The target was an ATP-dependent RNA helicase from Gammaproteobacteria.

Target sequence: MRPARQPLLPLAAEMATLCIDGGKKAKMRPGDILGALTGDIGLDGADIGKINVHPMHVYVAVRQAVAQKACKQLQNGKIKGKSCRVRLLK

Starting nanobody (VHH) sequence: QVQLVESGGALVQPGGSLRLSCAASGRTDSSFLVRWYRQAPGKEREWVAYINLSNGRTLYEDSVKGRFTISRDDARNTVYLQMNSLKPEDTAVYYCAALALEENIPRGYWGQGTQVTVSS

The predicted pose of the binder on its target:
Amino acid sequence: MRPARQPLLPLAAEMATLCIDGGKKAKMRPGDILGALTGDIGLDGADIGKINVHPMHVYVAVRQAVAQKACKQLQNGKIKGKSCRVRLLK
Amino acid sequence: QVQLVESGGALVQPGGSLRLSCAASGRTDSSFLVRWYRQAPGKEREWVAYINLSNGRTLYEDSVKGRFTISRDDARNTVYLQMNSLKPEDTAVYYCAALALEENIPRGYWGQGTQVTVSS
Repeated sequence: MRPARQPLLPLAAEMATLCIDGGKKAKMRPGDILGALTGDIGLDGADIGKINVHPMHVYVAVRQAVAQKACKQLQNGKIKGKSCRVRLLK
Repeated sequence: QVQLVESGGALVQPGGSLRLSCAASGRTDSSFLVRWYRQAPGKEREWVAYINLSNGRTLYEDSVKGRFTISRDDARNTVYLQMNSLKPEDTAVYYCAALALEENIPRGYWGQGTQVTVSS
């Protein structure tokens, strides 16, 4: 028996980008974003790509299949205890 | 790289208690999230418990709330799952899984699993 890996990977996955207002000025770290996505929203780590933290925004890649859910649920949730504007980029 | 080793699985009577350990080795200095999963024969893997090691936040699946507690020992780089009031339906292979950021990309790591059997 092998450890379970995500059943979603027969082919290369398409990714979408979320843009989260806040960034370094809001003291957001990549781990804060990861925690919100995996803990509160319940995404698998395999659904999440690179997390880029800029001064006023964070960009995070997510699988296309979960992008709308992640965007909606992040908007309804909190990062570092604060609600954040989140948009899905094209 | 992170390596995970689970231990503590055993045969236990209903109503009993058991503590599972997930010992991590390798790089542990970045944001690090640990989940416990379980998989019973013929069933899909299900999430059990979660801890965010950067801020200590914990979450539990509804069927284990109040019975299971996830905790950590930073000195030993170990995460525990204390399981109380065990029921036959808790019988499963329990896995710990970790997410660590490597160059801002989440990387997942899994242990080999430890068998928990709850039977009279």

All structures and binding effects here were computed, not measured.

## Variant 1: N52Y+N104W

Introducing N52Y+N104W sharply decreased predicted affinity. The binder's Asn52 (CDR2) had only grazed target Gly35, while Asn104 (CDR3) had made a backbone-to-backbone hydrogen bond with target Ile51. The variant could not be placed reliably. Either aromatic ring may have been too bulky, and the starting design remained the baseline.

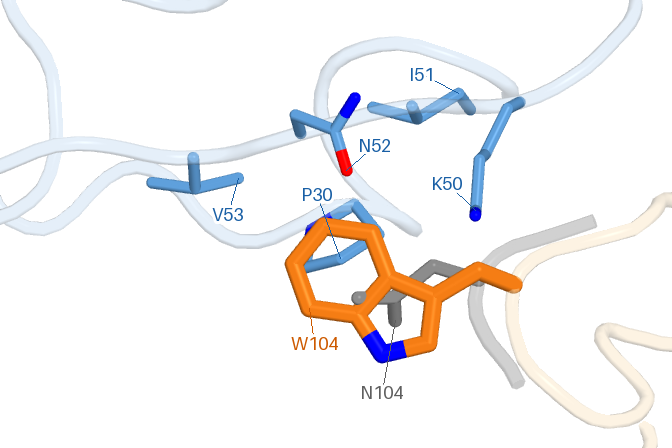
N104W near target Pro30, Lys50 and Ile51, with the old side chain gray, the new one orange and target residues blue. Only one of the repeated predictions is pictured each time, with dashes for its possible hydrogen bonds; the text goes by what most predictions agree on, which may be fewer bonds.

## Variant 2: S54L+E103D

The binder bearing S54L+E103D was predicted to engage the target more tightly, and became the baseline. In CDR2, Ser54 had lacked a stable contact, whereas Leu54 rested against target Gly31. Binder position 103 (CDR3) only brushed target Lys50 with either acid. Covering the exposed backbone of a glycine seemed the likelier benefit, though neither replacement was tested alone.

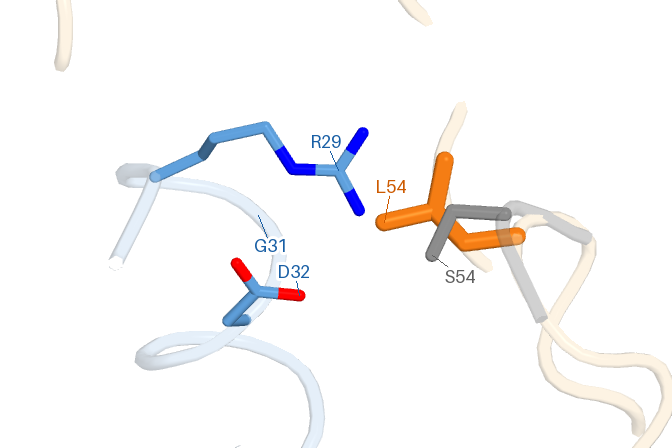
S54L beside target Arg29, Gly31 and Asp32.

## Variant 3: Y50M

The predicted consequence of Y50M was greatly weakened binding. Tyr50 in CDR2 had hydrogen-bonded to target Thr38 and lain against Thr38 and Gly39. With methionine, no dependable binding mode emerged, presumably because a flexible chain supplied neither the flat ring nor the hydroxyl.

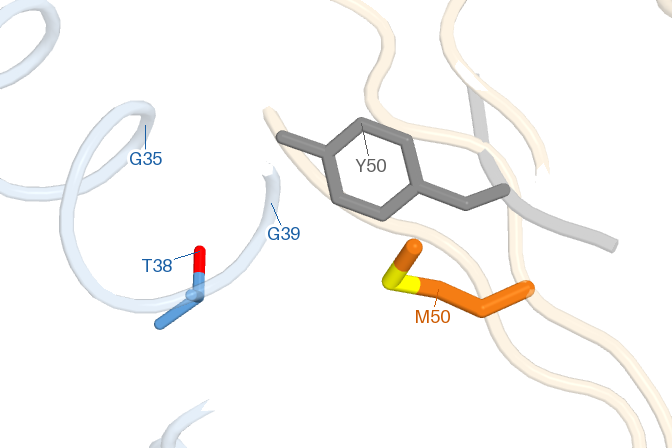
Y50M with target Gly35, Thr38 and Gly39.

## Variant 4: F32L+I105L

F32L+I105L amounted to a setback in modelled binding. The binder shifted: position 32 (CDR1) moved its contact from target Gly31 to Leu34, and position 105 (CDR3) from target Lys50 to Gly49. Binder Arg35 and Asn104 gained contacts with target Leu43 and Pro30 respectively, while binder Pro106 lost target Gly49. This mixed exchange did not clearly explain the decline.

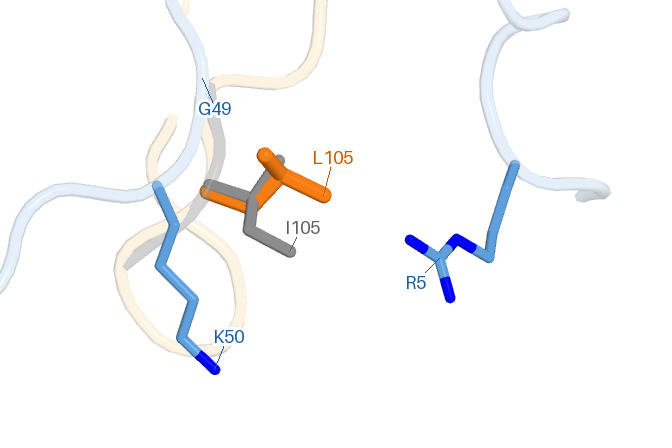
I105L near target Gly49 and Lys50, with the old binder laid onto the new pose.

## Variant 5: L59V+L101I

Taking on L59V+L101I resulted in a large predicted loss of binding. Leu59 (CDR2) had touched target Gly39, and Leu101 (CDR3) had covered target Pro30 and Leu34. The variant had no trustworthy pose. Both replacements stayed hydrophobic but branched closer to the backbone, suggesting a shape mismatch at one site or both.

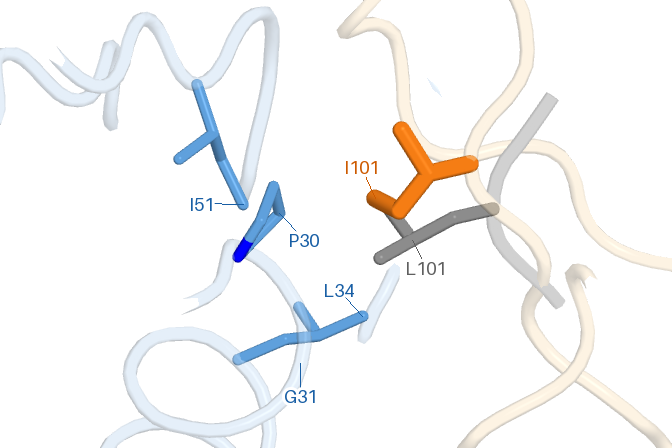
L101I with target Pro30, Leu34 and Ile51.

## Variant 6: N104W+I105T

Introducing N104W+I105T into CDR3 greatly lowered computed affinity. In the baseline, binder Asn104 paired with the backbone of target Ile51, and binder Ile105 leaned on target Lys50. The variant found no convincing position. Added bulk at 104 or reduced hydrophobic surface at 105 may have unsettled the loop along this target strand.

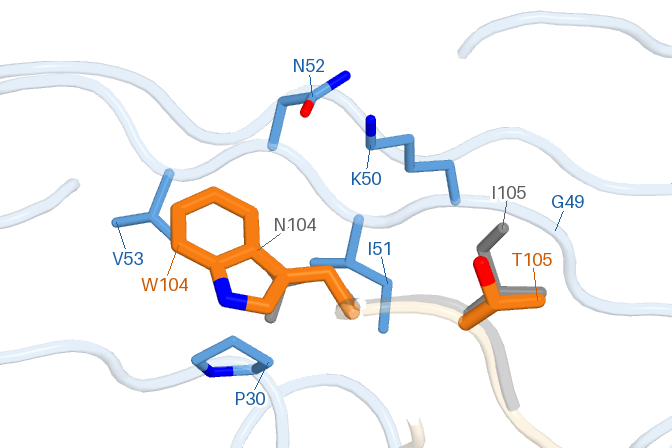
N104W+I105T beside target Pro30, Gly49, Lys50 and Ile51.

## Variant 7: N52L

The binder bearing N52L was predicted to hold the target far less tightly than the baseline. Although Asn52 in CDR2 only skimmed target Gly35, this single replacement left no reliable pose. The spot probably needed a small polar side chain, which could also account for variant 1.

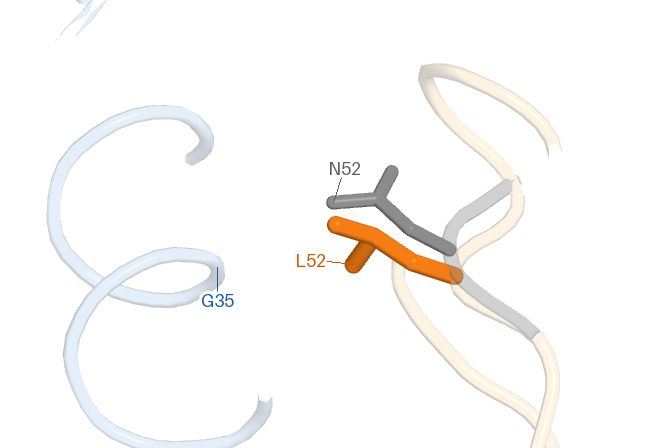
N52L facing target Gly35.

## Variant 8: F32V

The consequence of F32V was much stronger predicted binding, and it was carried forward. Phe32 in CDR1 had contacted target Gly31, whereas Val32 reached both Gly31 and Leu34. As the pose shifted, binder Arg35 gained a hydrogen bond to the backbone of target Leu43 and a salt bridge with Asp44, and binder Asn104 met target Pro30. The smaller side chain apparently let the nanobody seat better against the helix.

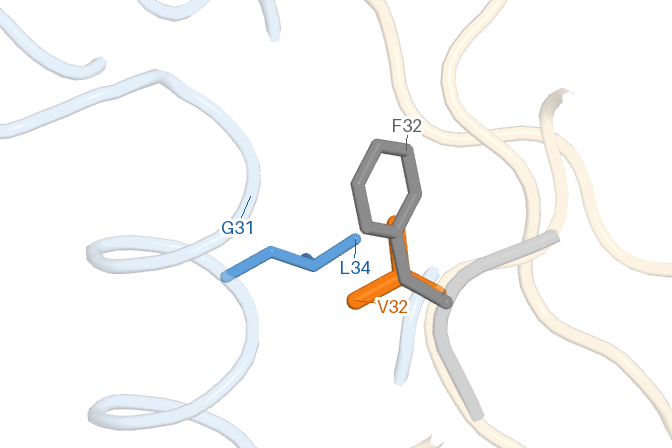
F32V with target Gly31 and Leu34.

## Variant 9: L99Y+I105D

L99Y+I105D was a major setback for computed binding. Within CDR3, Leu99 had nestled against target Leu34 and Gly45, and Ile105 against target Lys50. No credible complex formed, despite the acid introduced near a lysine. Tyrosine may have crowded the hydrophobic patch, or aspartate may have sacrificed useful nonpolar contact.

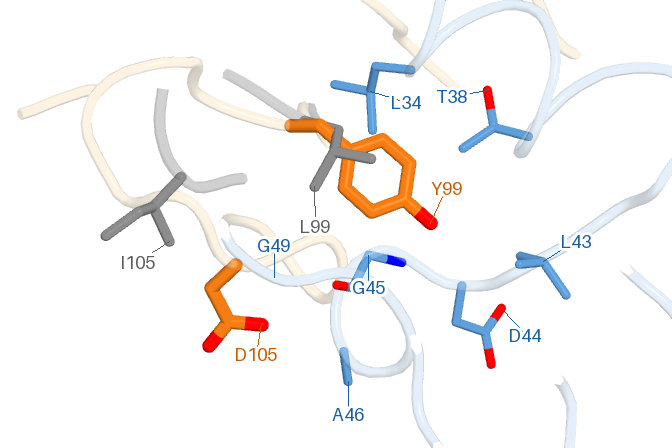
L99Y+I105D laid onto the earlier design's pose, near target Leu34, Gly45 and Gly49.

## Variant 10: R35Y+R57S

Adopting R35Y+R57S brought a severe loss of predicted binding. Arg35 (CDR1) had bonded to the backbone of target Thr38 and Leu43 and paired with Asp44, while tyrosine offered only a hydrogen bond to Thr38. Ser57 (CDR2) gave up the salt bridge to target Asp40.

Binder Leu99 picked up target Thr38, but binder Leu33 lost it, and binder Tyr50 lost hydrogen bonds to target Gly35 and Thr38. Removing both arginines seemed to unravel the polar network around the end of the helix.

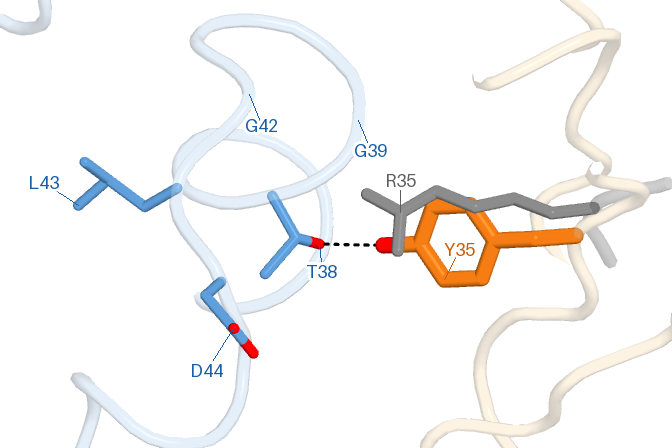
R35Y with target Thr38, Leu43 and Asp44.

## Variant 11: R57I+L101I

Introducing R57I+L101I left predicted affinity about unchanged, so the baseline stayed. Binder Ile57 lost the salt bridge to target Asp40. Binder Ile101 still covered target Pro30 and Leu34, though binder Asn104 slipped off Pro30. Unless the effects cancelled, that bridge was dispensable, which pointed to R35Y in variant 10. The result also cast suspicion on L59V in variant 5, although the baseline had differed.

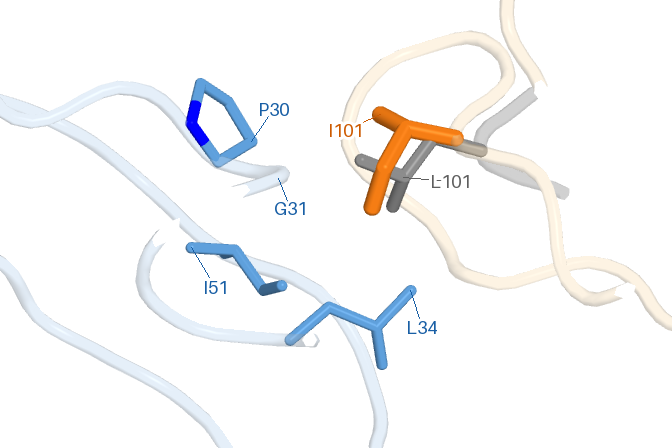
L101I near target Pro30, Gly31 and Leu34.

## Variant 12: L101V

The binder bearing L101V was modelled as engaging the target much less tightly. Val101 in CDR3 kept contact with target Pro30 and Leu34, but binder Arg35 lost its bridge to target Asp44, and binder Asn104 lost target Pro30. Since isoleucine had just been tolerated, valine was probably too short to fill this space without disturbing other contacts.

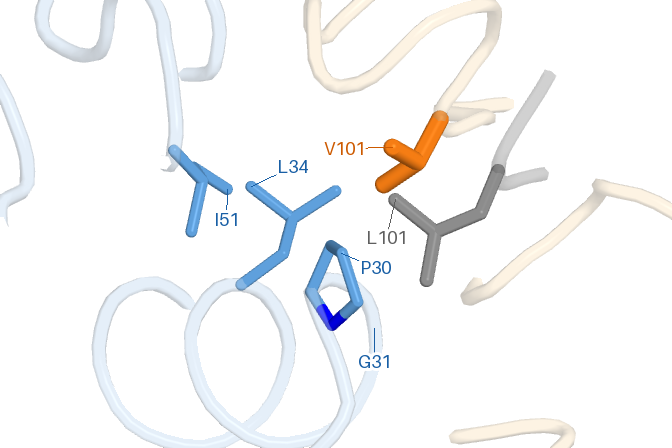
L101V with target Pro30, Leu34 and Ile51.

## Variant 13: P106A

The computed consequence of P106A was weakened binding. Pro106 in CDR3 had spanned target Leu34, Ile48 and Gly49, whereas alanine reached only Leu34. The ring likely filled the gap between the target's helix and strand, and may also have stiffened the binder's loop.

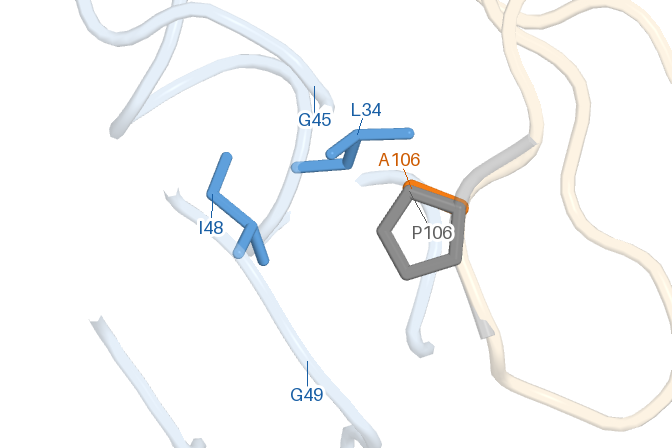
P106A beside target Leu34, Ile48 and Gly49.

## Variant 14: L33V+L54N

L33V+L54N came out neutral for predicted binding and was not kept. Packing faded to a light touch both between position 33 (CDR1) and target Thr38 and between position 54 (CDR2) and target Gly31. Neither leucine appeared essential in this baseline, which tempered the explanation offered for variant 2.

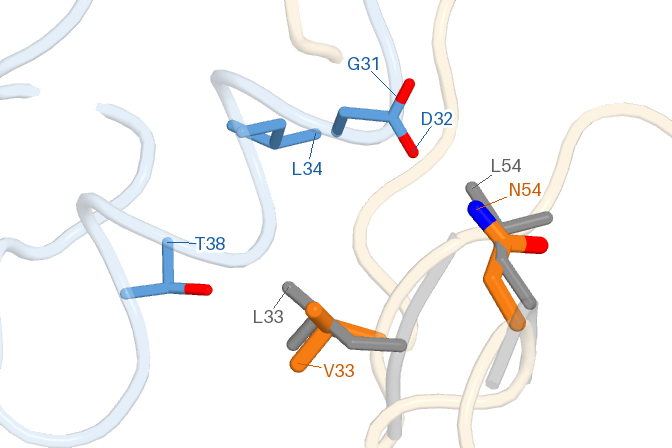
L33V+L54N with target Gly31, Leu34 and Thr38.

## Variant 15: V32Y+I105R

Taking on V32Y+I105R led to a steep fall in modelled binding. Tyr32 (CDR1) kept target Gly31 but lost Leu34, and Arg105 (CDR3) lay against target Lys50, bringing like charges together. Binder Arg35 also lost its bridge to target Asp44, and binder Tyr50 its hold on target Thr38. Repulsion, renewed bulk at 32, or both could have been responsible.

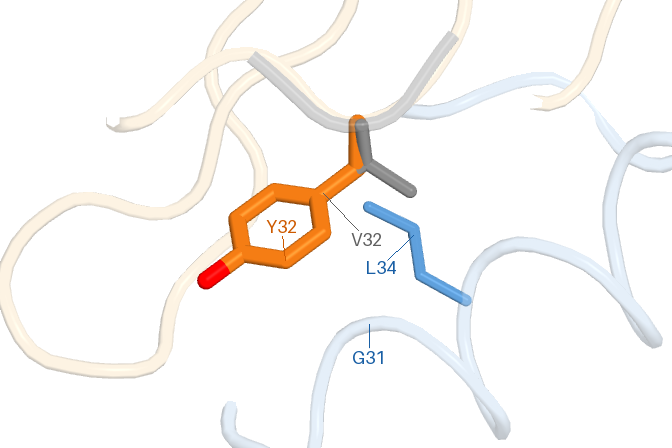
V32Y beside target Gly31 and Leu34.

## Variant 16: L33P+N52D

Introducing L33P+N52D left computed affinity essentially where it was, and the baseline stood. Pro33 (CDR1) contacted target Leu34 instead of Thr38, and Asp52 (CDR2) grazed target Gly35 as asparagine had. Binder Asp103 gained a salt bridge to target Lys50 without a net benefit. Aspartate's similarity to asparagine plausibly let it fit where leucine had not.

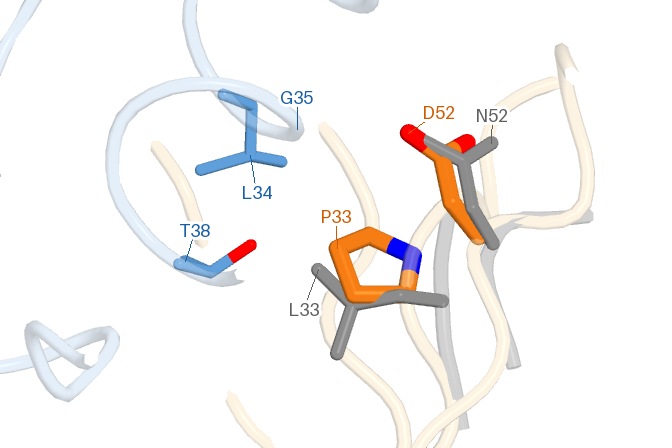
L33P+N52D with target Leu34, Gly35 and Thr38.

## Variant 17: S31I+L33P

The binder bearing S31I+L33P was predicted to engage the target more tightly, and became the baseline. In CDR1, Pro33 touched both target Leu34 and Thr38, where leucine had touched only Thr38, while binder Val32 lost target Gly31. Binder position 31 had no lasting contact before or after. Proline may have improved packing, but given variant 16, an indirect contribution from Ile31 remained possible.

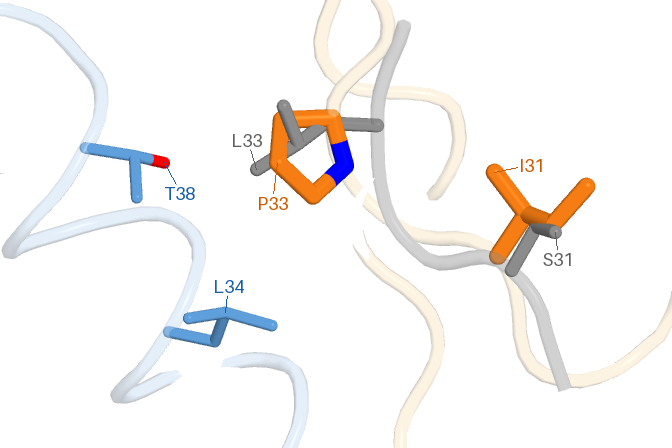
S31I+L33P with target Leu34 and Thr38.

## Variant 18: V32Y+L54K

The predicted consequence of V32Y+L54K was much weaker binding. Tyr32 (CDR1) added target Gly31 to its Leu34 contact, but Lys54 (CDR2) left Gly31, and binder Tyr50 lost its hydrogen bond to the backbone of target Gly35. A large ring at 32 may again have hindered seating, although the lysine's share could not be separated.

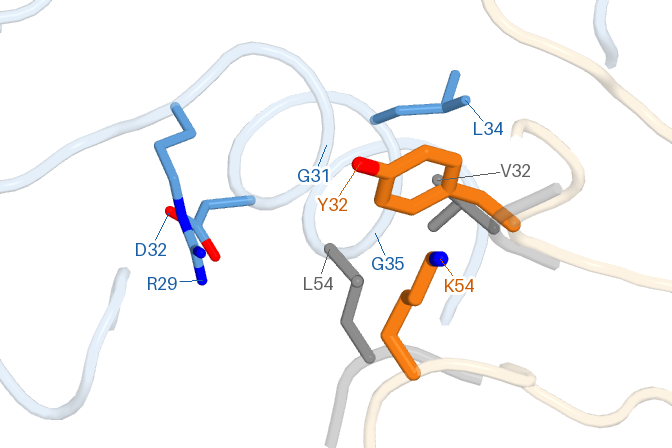
V32Y+L54K near target Arg29, Gly31, Leu34 and Gly35.

## Variant 19: R57K+N104D

R57K+N104D was a neutral change in modelled binding and was not retained. Lys57 (CDR2) preserved the salt bridge to target Asp40, and Asp104 (CDR3) kept both the contact with target Pro30 and the backbone bond to Ile51. Conserving charge at one site and shape at the other apparently sufficed.

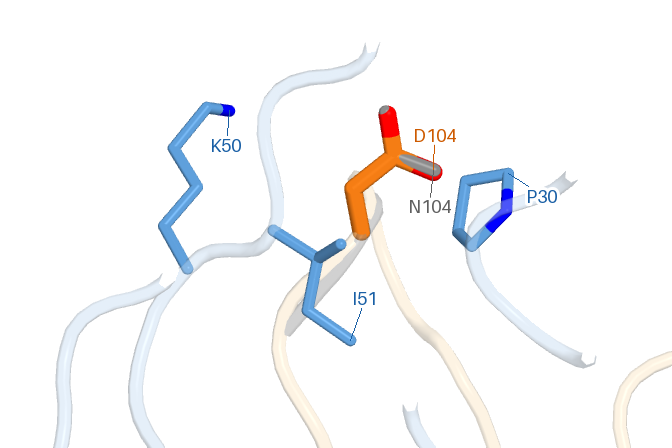
N104D with target Pro30, Lys50 and Ile51.

## The best design and what the target wants

The best design carried S31I+F32V+L33P+S54L+E103D. It had a confidently modelled interface and was predicted to bind far better than the start.

Final sequence: QVQLVESGGALVQPGGSLRLSCAASGRTDSIVPVRWYRQAPGKEREWVAYINLLNGRTLYEDSVKGRFTISRDDARNTVYLQMNSLKPEDTAVYYCAALALEDNIPRGYWGQGTQVTVSS

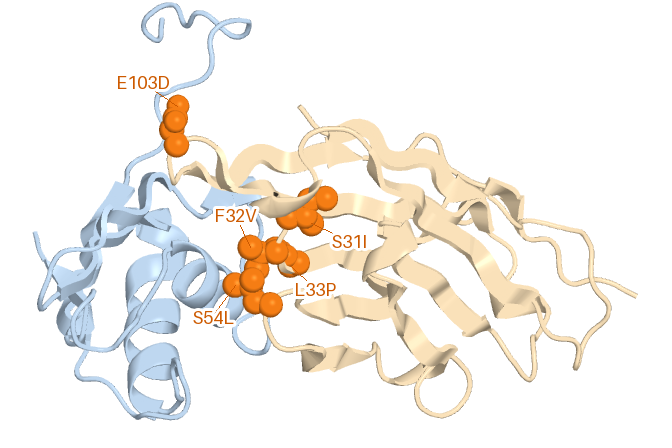
The whole final complex, with the target pale blue, the binder pale orange and side chains that differ from the start as orange spheres.

The predictions favored a close hydrophobic fit around target Pro30, Leu34 and Thr38. On the binder, that meant a compact valine at 32, a leucine-sized side chain at 101 and proline at 106. Pro33, Leu59, Leu99 and Ile105 were also preferred, though only paired replacements supported them.

The favored polar anchors were binder Tyr50, against target Gly35, Thr38 and Gly39, and binder Arg35, reaching the target's backbone and Asp44. Asparagine or aspartate suited binder positions 52 and 104, with 104 bonding through its backbone to target Ile51. The salt bridge from binder position 57 appeared optional.

On the binder, the predictions argued against an aromatic ring at 32, larger hydrophobic residues at 52, losing Tyr50, and shrinking 101 or 106. Less certainly, they also disfavored replacing Arg35, placing tryptophan at 104, and putting polar or charged side chains at 105.